Nanobody mutations at a modelled interface with ThiS

The starting design is a 126-residue nanobody (VHH) modelled against the thiamine biosynthesis protein ThiS from Chloroflexota.

Target sequence: MIKIVINGLEQEMPEATTVKSYLDEMGFVGNYVAVAINGNIIDRKSFPEICFSNNDIVEIVRPVGGG

Starting design: QVQLVESGGGLVQAGGSLRLSCAASGRIFSLFNFGWFRQAQGKEREFVATIRAGSGTTYYTNSVKGRFTISRDDATNTVYLQMNSLKPEDTAIYYCAAAPAVIGFRPDDEEDYNYWGQGTQVTVSS

Numbering is sequential along each chain, without an antibody scheme. The binder sits on the target through CDR1 and CDR3. Its Leu31, Phe32 and Pro100 gather around target Met26 at the end of a helix, while its Val102 and Ile103 lie along target Ile60 to Arg62. Salt bridges join binder Arg27 to target Glu25 and binder Asp112 to target Arg62.

All structures are predictions, and every outcome comes from scoring their interfaces, with nothing measured. Each step mutates the incumbent, the best design so far, and mutations carry forward only when a variant replaces it.

1. Gly54 goes to Thr, Pro100 to Ser and Arg106 to Ala. Pro100 rests on target Met26 and Phe28, whereas Gly54 only grazes target Leu9 and Arg106 the target's glycine tail. Predicted binding is much weaker, and no reliable pose emerges. Losing proline's rigid, nonpolar ring is a plausible cause.

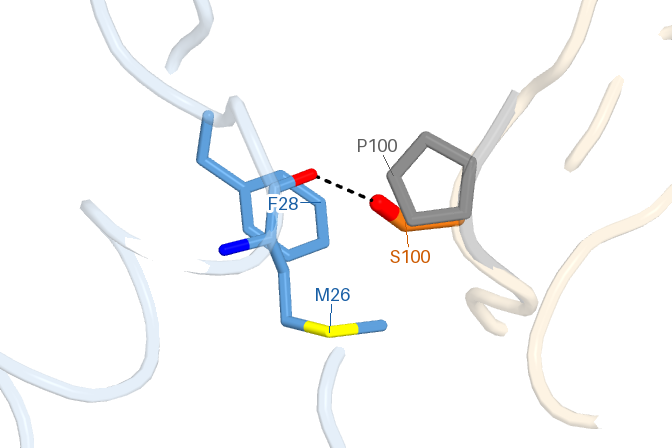
Pro100 to Ser is shown with the old side chain gray, the new one orange, and target Met26 and Phe28 blue. These views use one predicted model apiece and draw its polar contacts as dashes; the discussion ignores those that don't recur across predictions.

2. Gly104 goes to Leu and Asp112 to Thr. Gly104 brushes target Arg62, the salt-bridge partner of Asp112. The variant underperforms in silico and cannot be placed with confidence. Threonine has no charge to pair with arginine, though leucine may also crowd the loop.

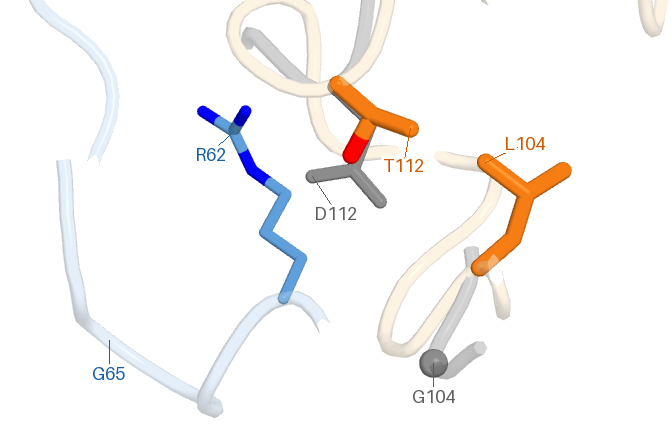
Asp112 to Thr and Gly104 to Leu appear beside target Arg62 and Gly65.

3. Ala101 goes to Ser and Asn114 to Asp. The Ala101 backbone hydrogen-bonds to target Asn7, and Asn114 to the backbone of target Gly27. The variant is predicted to bind worse, and its pose is uncertain. Aspartate may suit a backbone carbonyl poorly, since its side chain cannot donate a hydrogen bond.

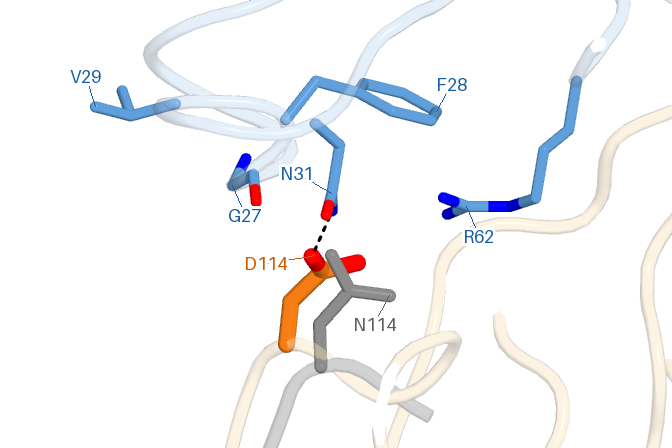
Asn114 to Asp is drawn with target Gly27, Phe28 and Val29.

4. Arg106, at the fringe of the target's tail, goes to Gln, and Asp112, paired with target Arg62, goes to Glu. Predicted affinity is essentially unchanged, so the incumbent stays. Glu112 keeps the salt bridge and Gln106 skims target Gly67, suggesting that either acid serves at position 112.

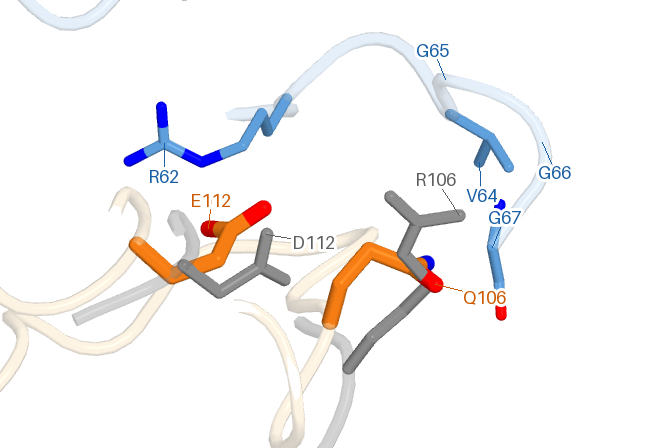
Arg106 to Gln and Asp112 to Glu appear with target Arg62, Gly66 and Gly67.

5. Arg27 goes to His, Gly54 to Leu and Asn114 to Thr. Arg27 pairs with target Glu25, Gly54 lies at the edge of target Leu9, and Asn114 bonds to target Gly27. The variant is inferior by the score, with no dependable pose. Loss of arginine's charge may contribute, but the mutations cannot be separated.

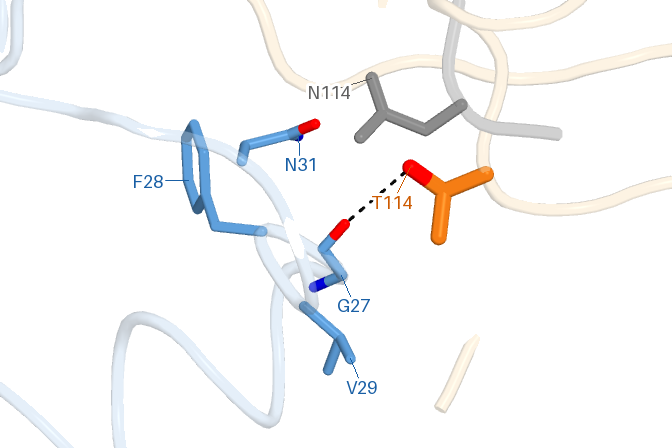
Asn114 to Thr is shown near target Gly27, Phe28 and Asn31.

6. Ile28 goes to Trp, Asn114 to Ser and Tyr115 to Arg. Ile28 hardly reaches target Met26, while the other two contact target Gly27. Predicted affinity rises sharply, and the variant becomes the incumbent. Trp28 spreads across target Gln11, Met13, Tyr22, Glu25 and Met26. Ser114 bonds to the backbone of target Met26, and Arg115 makes only light contact. Binder Ser30 also gains a hydrogen bond to target Gln11, and binder Leu31 reaches target Tyr22. The broad indole probably helps by covering surface that isoleucine leaves open, although its effect is not isolated.

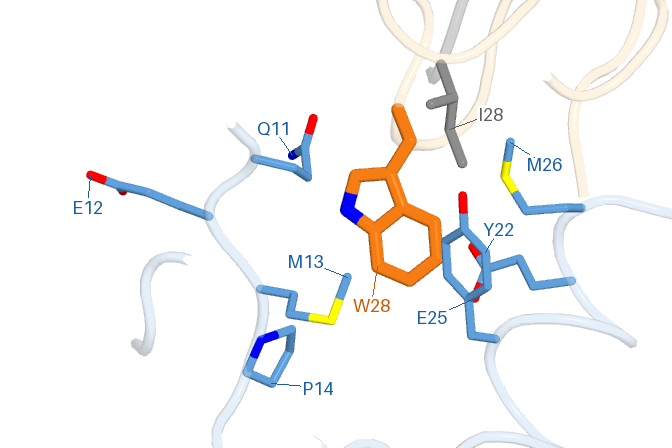
Ile28 to Trp appears among target Gln11, Met13, Tyr22, Glu25 and Met26.

7. Phe32, which leans on target Met26, goes to Lys, and Gly54, near target Leu9, goes to Tyr. The variant is predicted to bind far worse and has no trustworthy pose. A charged amine is likely a poor neighbour for methionine, and tyrosine may not fit in glycine's place.

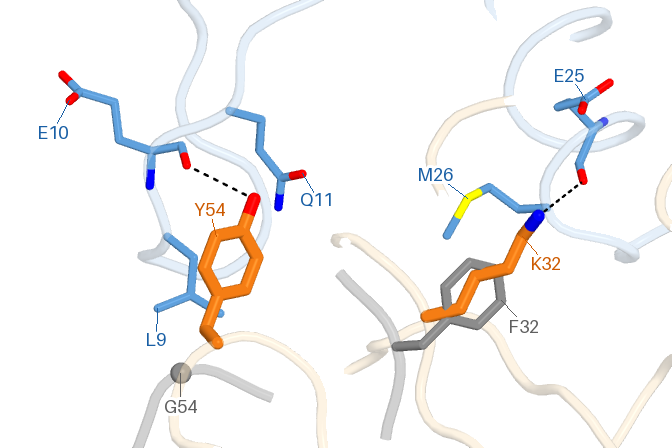
Phe32 to Lys and Gly54 to Tyr are drawn with target Leu9 and Met26.

8. Leu31 goes to Ile and Phe32 to Tyr. Leu31 touches target Leu9, Gln11 and Tyr22, and Phe32 touches target Met26. Predicted binding is weaker. Ile31 trades target Tyr22 for Met26, whose backbone gains a hydrogen bond from Tyr32. However, binder Trp28 loses target Gln11 and Met13, and binder Ser30 loses its bond, suggesting that CDR1 sits less snugly.

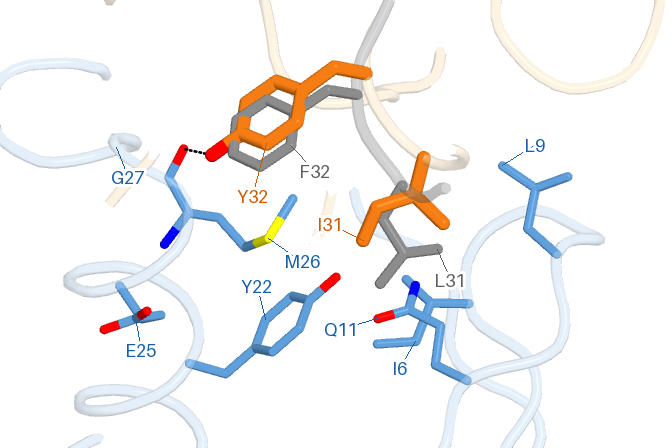
Leu31 to Ile and Phe32 to Tyr appear with target Leu9, Gln11, Tyr22 and Met26.

9. Asp112 goes to His and Ser114 to Pro. Asp112 forms the salt bridge with target Arg62, and Ser114 bonds to the backbone of target Met26. Predicted affinity falls steeply, leaving the pose unresolved. Both links are probably at risk, because histidine lacks a negative charge and proline cannot donate a hydrogen bond.

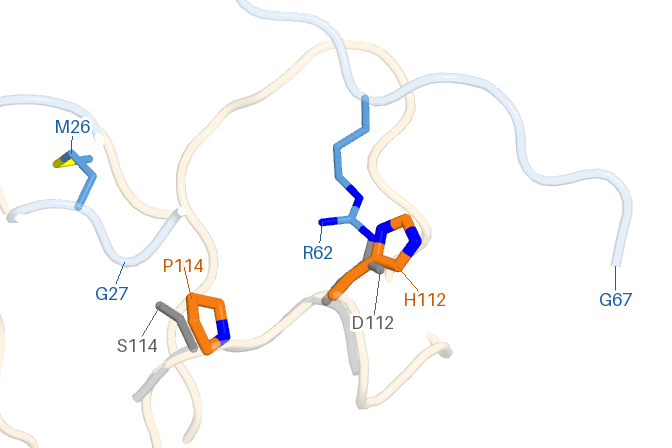
Ser114 to Pro and Asp112 to His are shown with target Met26, Gly27 and Arg62.

10. Arg27 goes to Phe and Arg115 to Ile. Arg27 pairs with target Glu25, and Arg115 sits loosely by target Asp24, Glu25 and Gly27. The variant underperforms badly in silico, without a reliable pose. Removing both positive charges may weaken attraction to this acidic end of the helix.

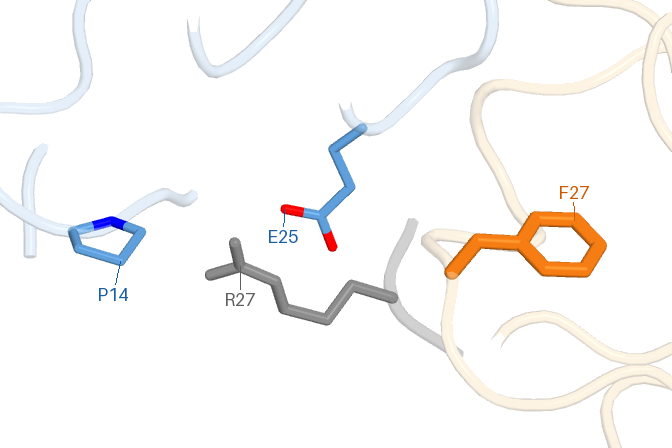
Arg27 to Phe is overlaid on the earlier design's pose, beside target Pro14 and Glu25.

11. Phe32 goes to Tyr, Ala101 to Pro and Ser114 to Ala. Phe32 and Ser114 engage target Met26, and the Ala101 backbone bonds to target Asn7. The variant is far inferior by the score. Tyr32 bonds to the backbone of target Met26, while Pro101 touches that residue and keeps the bond to target Asn7. Ala114 lacks serine's hydrogen bond, which may matter, but the contacts do not explain so large a drop.

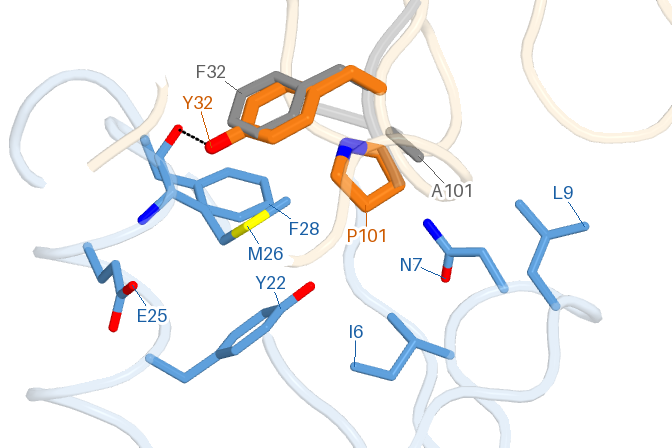
Ala101 to Pro and Phe32 to Tyr appear with target Asn7, Tyr22 and Met26.

12. Leu31 goes to His and Val102 to Phe. Leu31 meets target Leu9, Gln11 and Tyr22, and Val102 meets target Phe28 and Ile60 to Arg62. The variant outperforms the incumbent in silico and replaces it. His31 hydrogen-bonds to target Gln11, Tyr22 and the Glu12 backbone. Phe102 nestles among target Ile6, Asn7, Tyr22, Met26, Phe28 and Ile60, with a backbone bond to Asn7. Binder Arg27 gives up its salt bridge and, with Trp28, reaches target Pro14. Histidine appears to satisfy polar groups that leucine cannot, while phenylalanine fills a largely hydrophobic hollow.

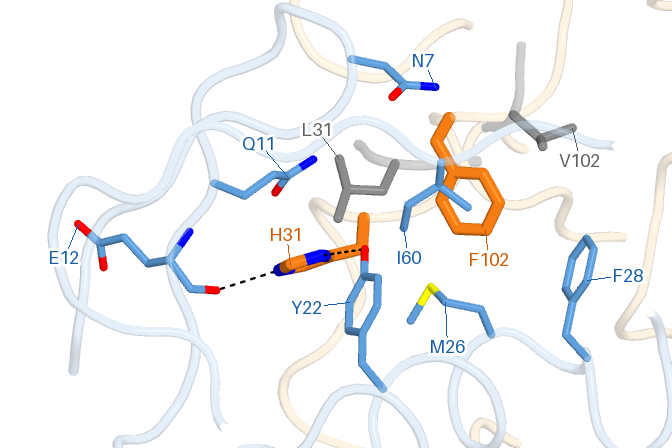
Val102 to Phe and Leu31 to His are drawn with target Gln11, Tyr22, Met26, Phe28 and Ile60.

13. Ser30, hydrogen-bonded to target Gln11, goes to Thr, and Arg52, which has no lasting target contact, goes to Ser. Predicted binding is stronger, and both mutations carry forward. Thr30 keeps the same bonds, Ser52 has no consistent partner, and binder Phe102 exchanges target Ile6 for Leu23. These small shifts do not clearly account for the gain.

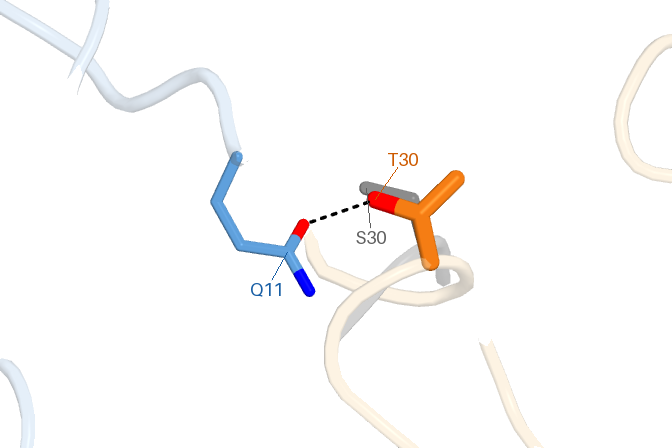
Ser30 to Thr is shown beside target Gln11.

14. Phe102 goes to Ser, Ile103 to Leu and Arg106 to Gly. Phe102 occupies the hydrophobic hollow, Ile103 touches target Phe28, and Arg106 lies near the like-charged target Arg62. Predicted affinity falls a long way. Ser102 contacts only target Ile6 and Asn7, Leu103 extends along target Ile60 to Arg62, and Gly106 has no lasting contact. Losing the aromatic ring probably outweighs any relief of charge repulsion.

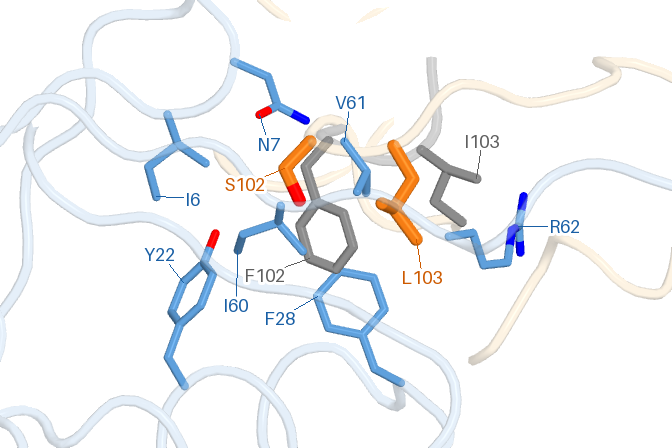
Phe102 to Ser and Ile103 to Leu appear with target Ile6, Asn7, Phe28 and Ile60.

15. Phe102 goes to Val and Arg115 to Tyr, restoring their starting identities. Phe102 reaches target Tyr22, Leu23 and Met26 within the hollow, and Arg115 now bonds to the backbone of target Asp24 and Glu25. The variant is predicted to bind much worse. Val102 returns to target Phe28 and Ile60 to Arg62, while Tyr115 bonds to target Glu25 and lies against Met26 and Gly27. Binder Gln1, Trp28 and Thr30 also lose contacts. Valine seems too short to reach the helix, although the lost charge may contribute.

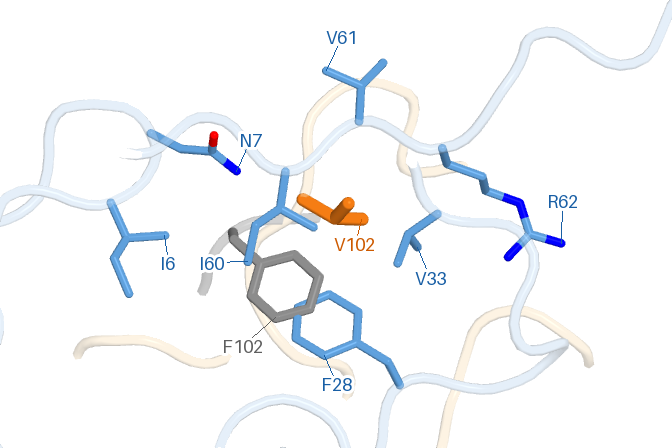
Phe102 to Val is drawn with target Phe28, Ile60, Val61 and Arg62.

16. Arg27, resting on target Pro14, goes to Gly, and Ala53, just within reach of target Leu9, goes to Thr. Predicted binding is about level, and the incumbent is retained. The new glycine has no stable contact, and Thr53 only skims target Leu9 and Gln11. With its salt bridge already gone, Arg27 appears dispensable.

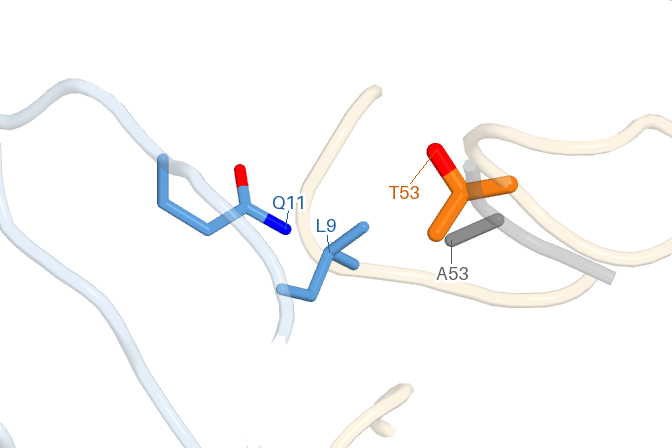
Ala53 to Thr is shown near target Leu9 and Gln11.

17. Trp28 goes to Phe, Phe32 to Tyr and Phe102 to Leu. All three touch target Met26, with Trp28 also covering target Met13, Pro14, Tyr22 and Glu25, and Phe102 filling the hollow. The variant underperforms by a wide margin in silico. The binder's new Phe28 reaches only target Gln11, Glu25 and Met26, Leu102 sits much as valine does, and Tyr32 again bonds to the target backbone. Binder Arg27 regains its salt bridge, but Thr30 loses its bonds to target Gln11. The smaller side chains at 28 and 102 likely leave too much of the helix uncovered.

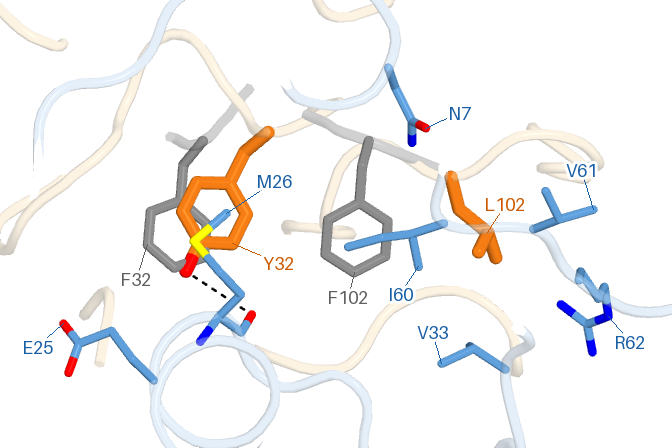
Phe102 to Leu and Phe32 to Tyr appear with target Met26, Ile60 and Arg62.

The best design overall comes from step 13 and is predicted to bind far better than the start. It carries Ile28 to Trp, Ser30 to Thr, Leu31 to His, Arg52 to Ser, Val102 to Phe, Asn114 to Ser and Tyr115 to Arg.

Final design: QVQLVESGGGLVQAGGSLRLSCAASGRWFTHFNFGWFRQAQGKEREFVATISAGSGTTYYTNSVKGRFTISRDDATNTVYLQMNSLKPEDTAIYYCAAAPAFIGFRPDDEEDYSRWGQGTQVTVSS

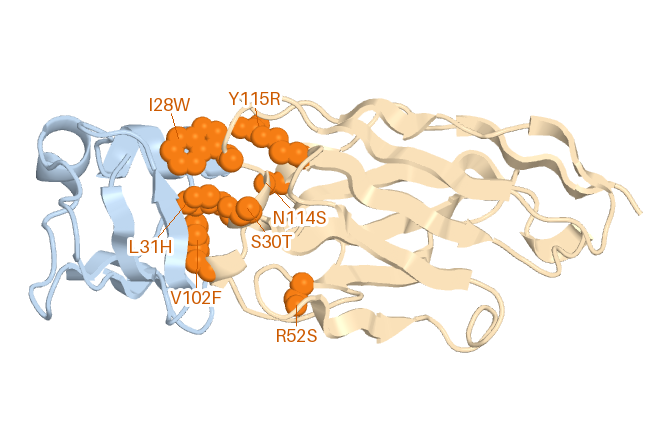
The whole final complex shows the target in pale blue and the binder in pale orange, with side chains that differ from the start as orange spheres.

The predictions favor a binder that surrounds target Tyr22 and Met26 with large aromatic side chains, Trp at 28 and Phe at 102, supported by nonpolar Phe32 and Pro100. Beside this core they favor hydrogen-bonding residues: Thr30 and His31 facing target Gln11, and Ser114 and Arg115 facing the backbone at the end of the target helix. An acid at binder position 112 suits target Arg62.

The predictions disfavor smaller side chains at binder positions 28 and 102, Tyr or Lys at 32, Ser at 100, loss of the acid at 112, Ala or Pro at 114, and hydrophobic replacements for Arg27 and Arg115 together. Because every step combines mutations, each of these preferences remains an inference.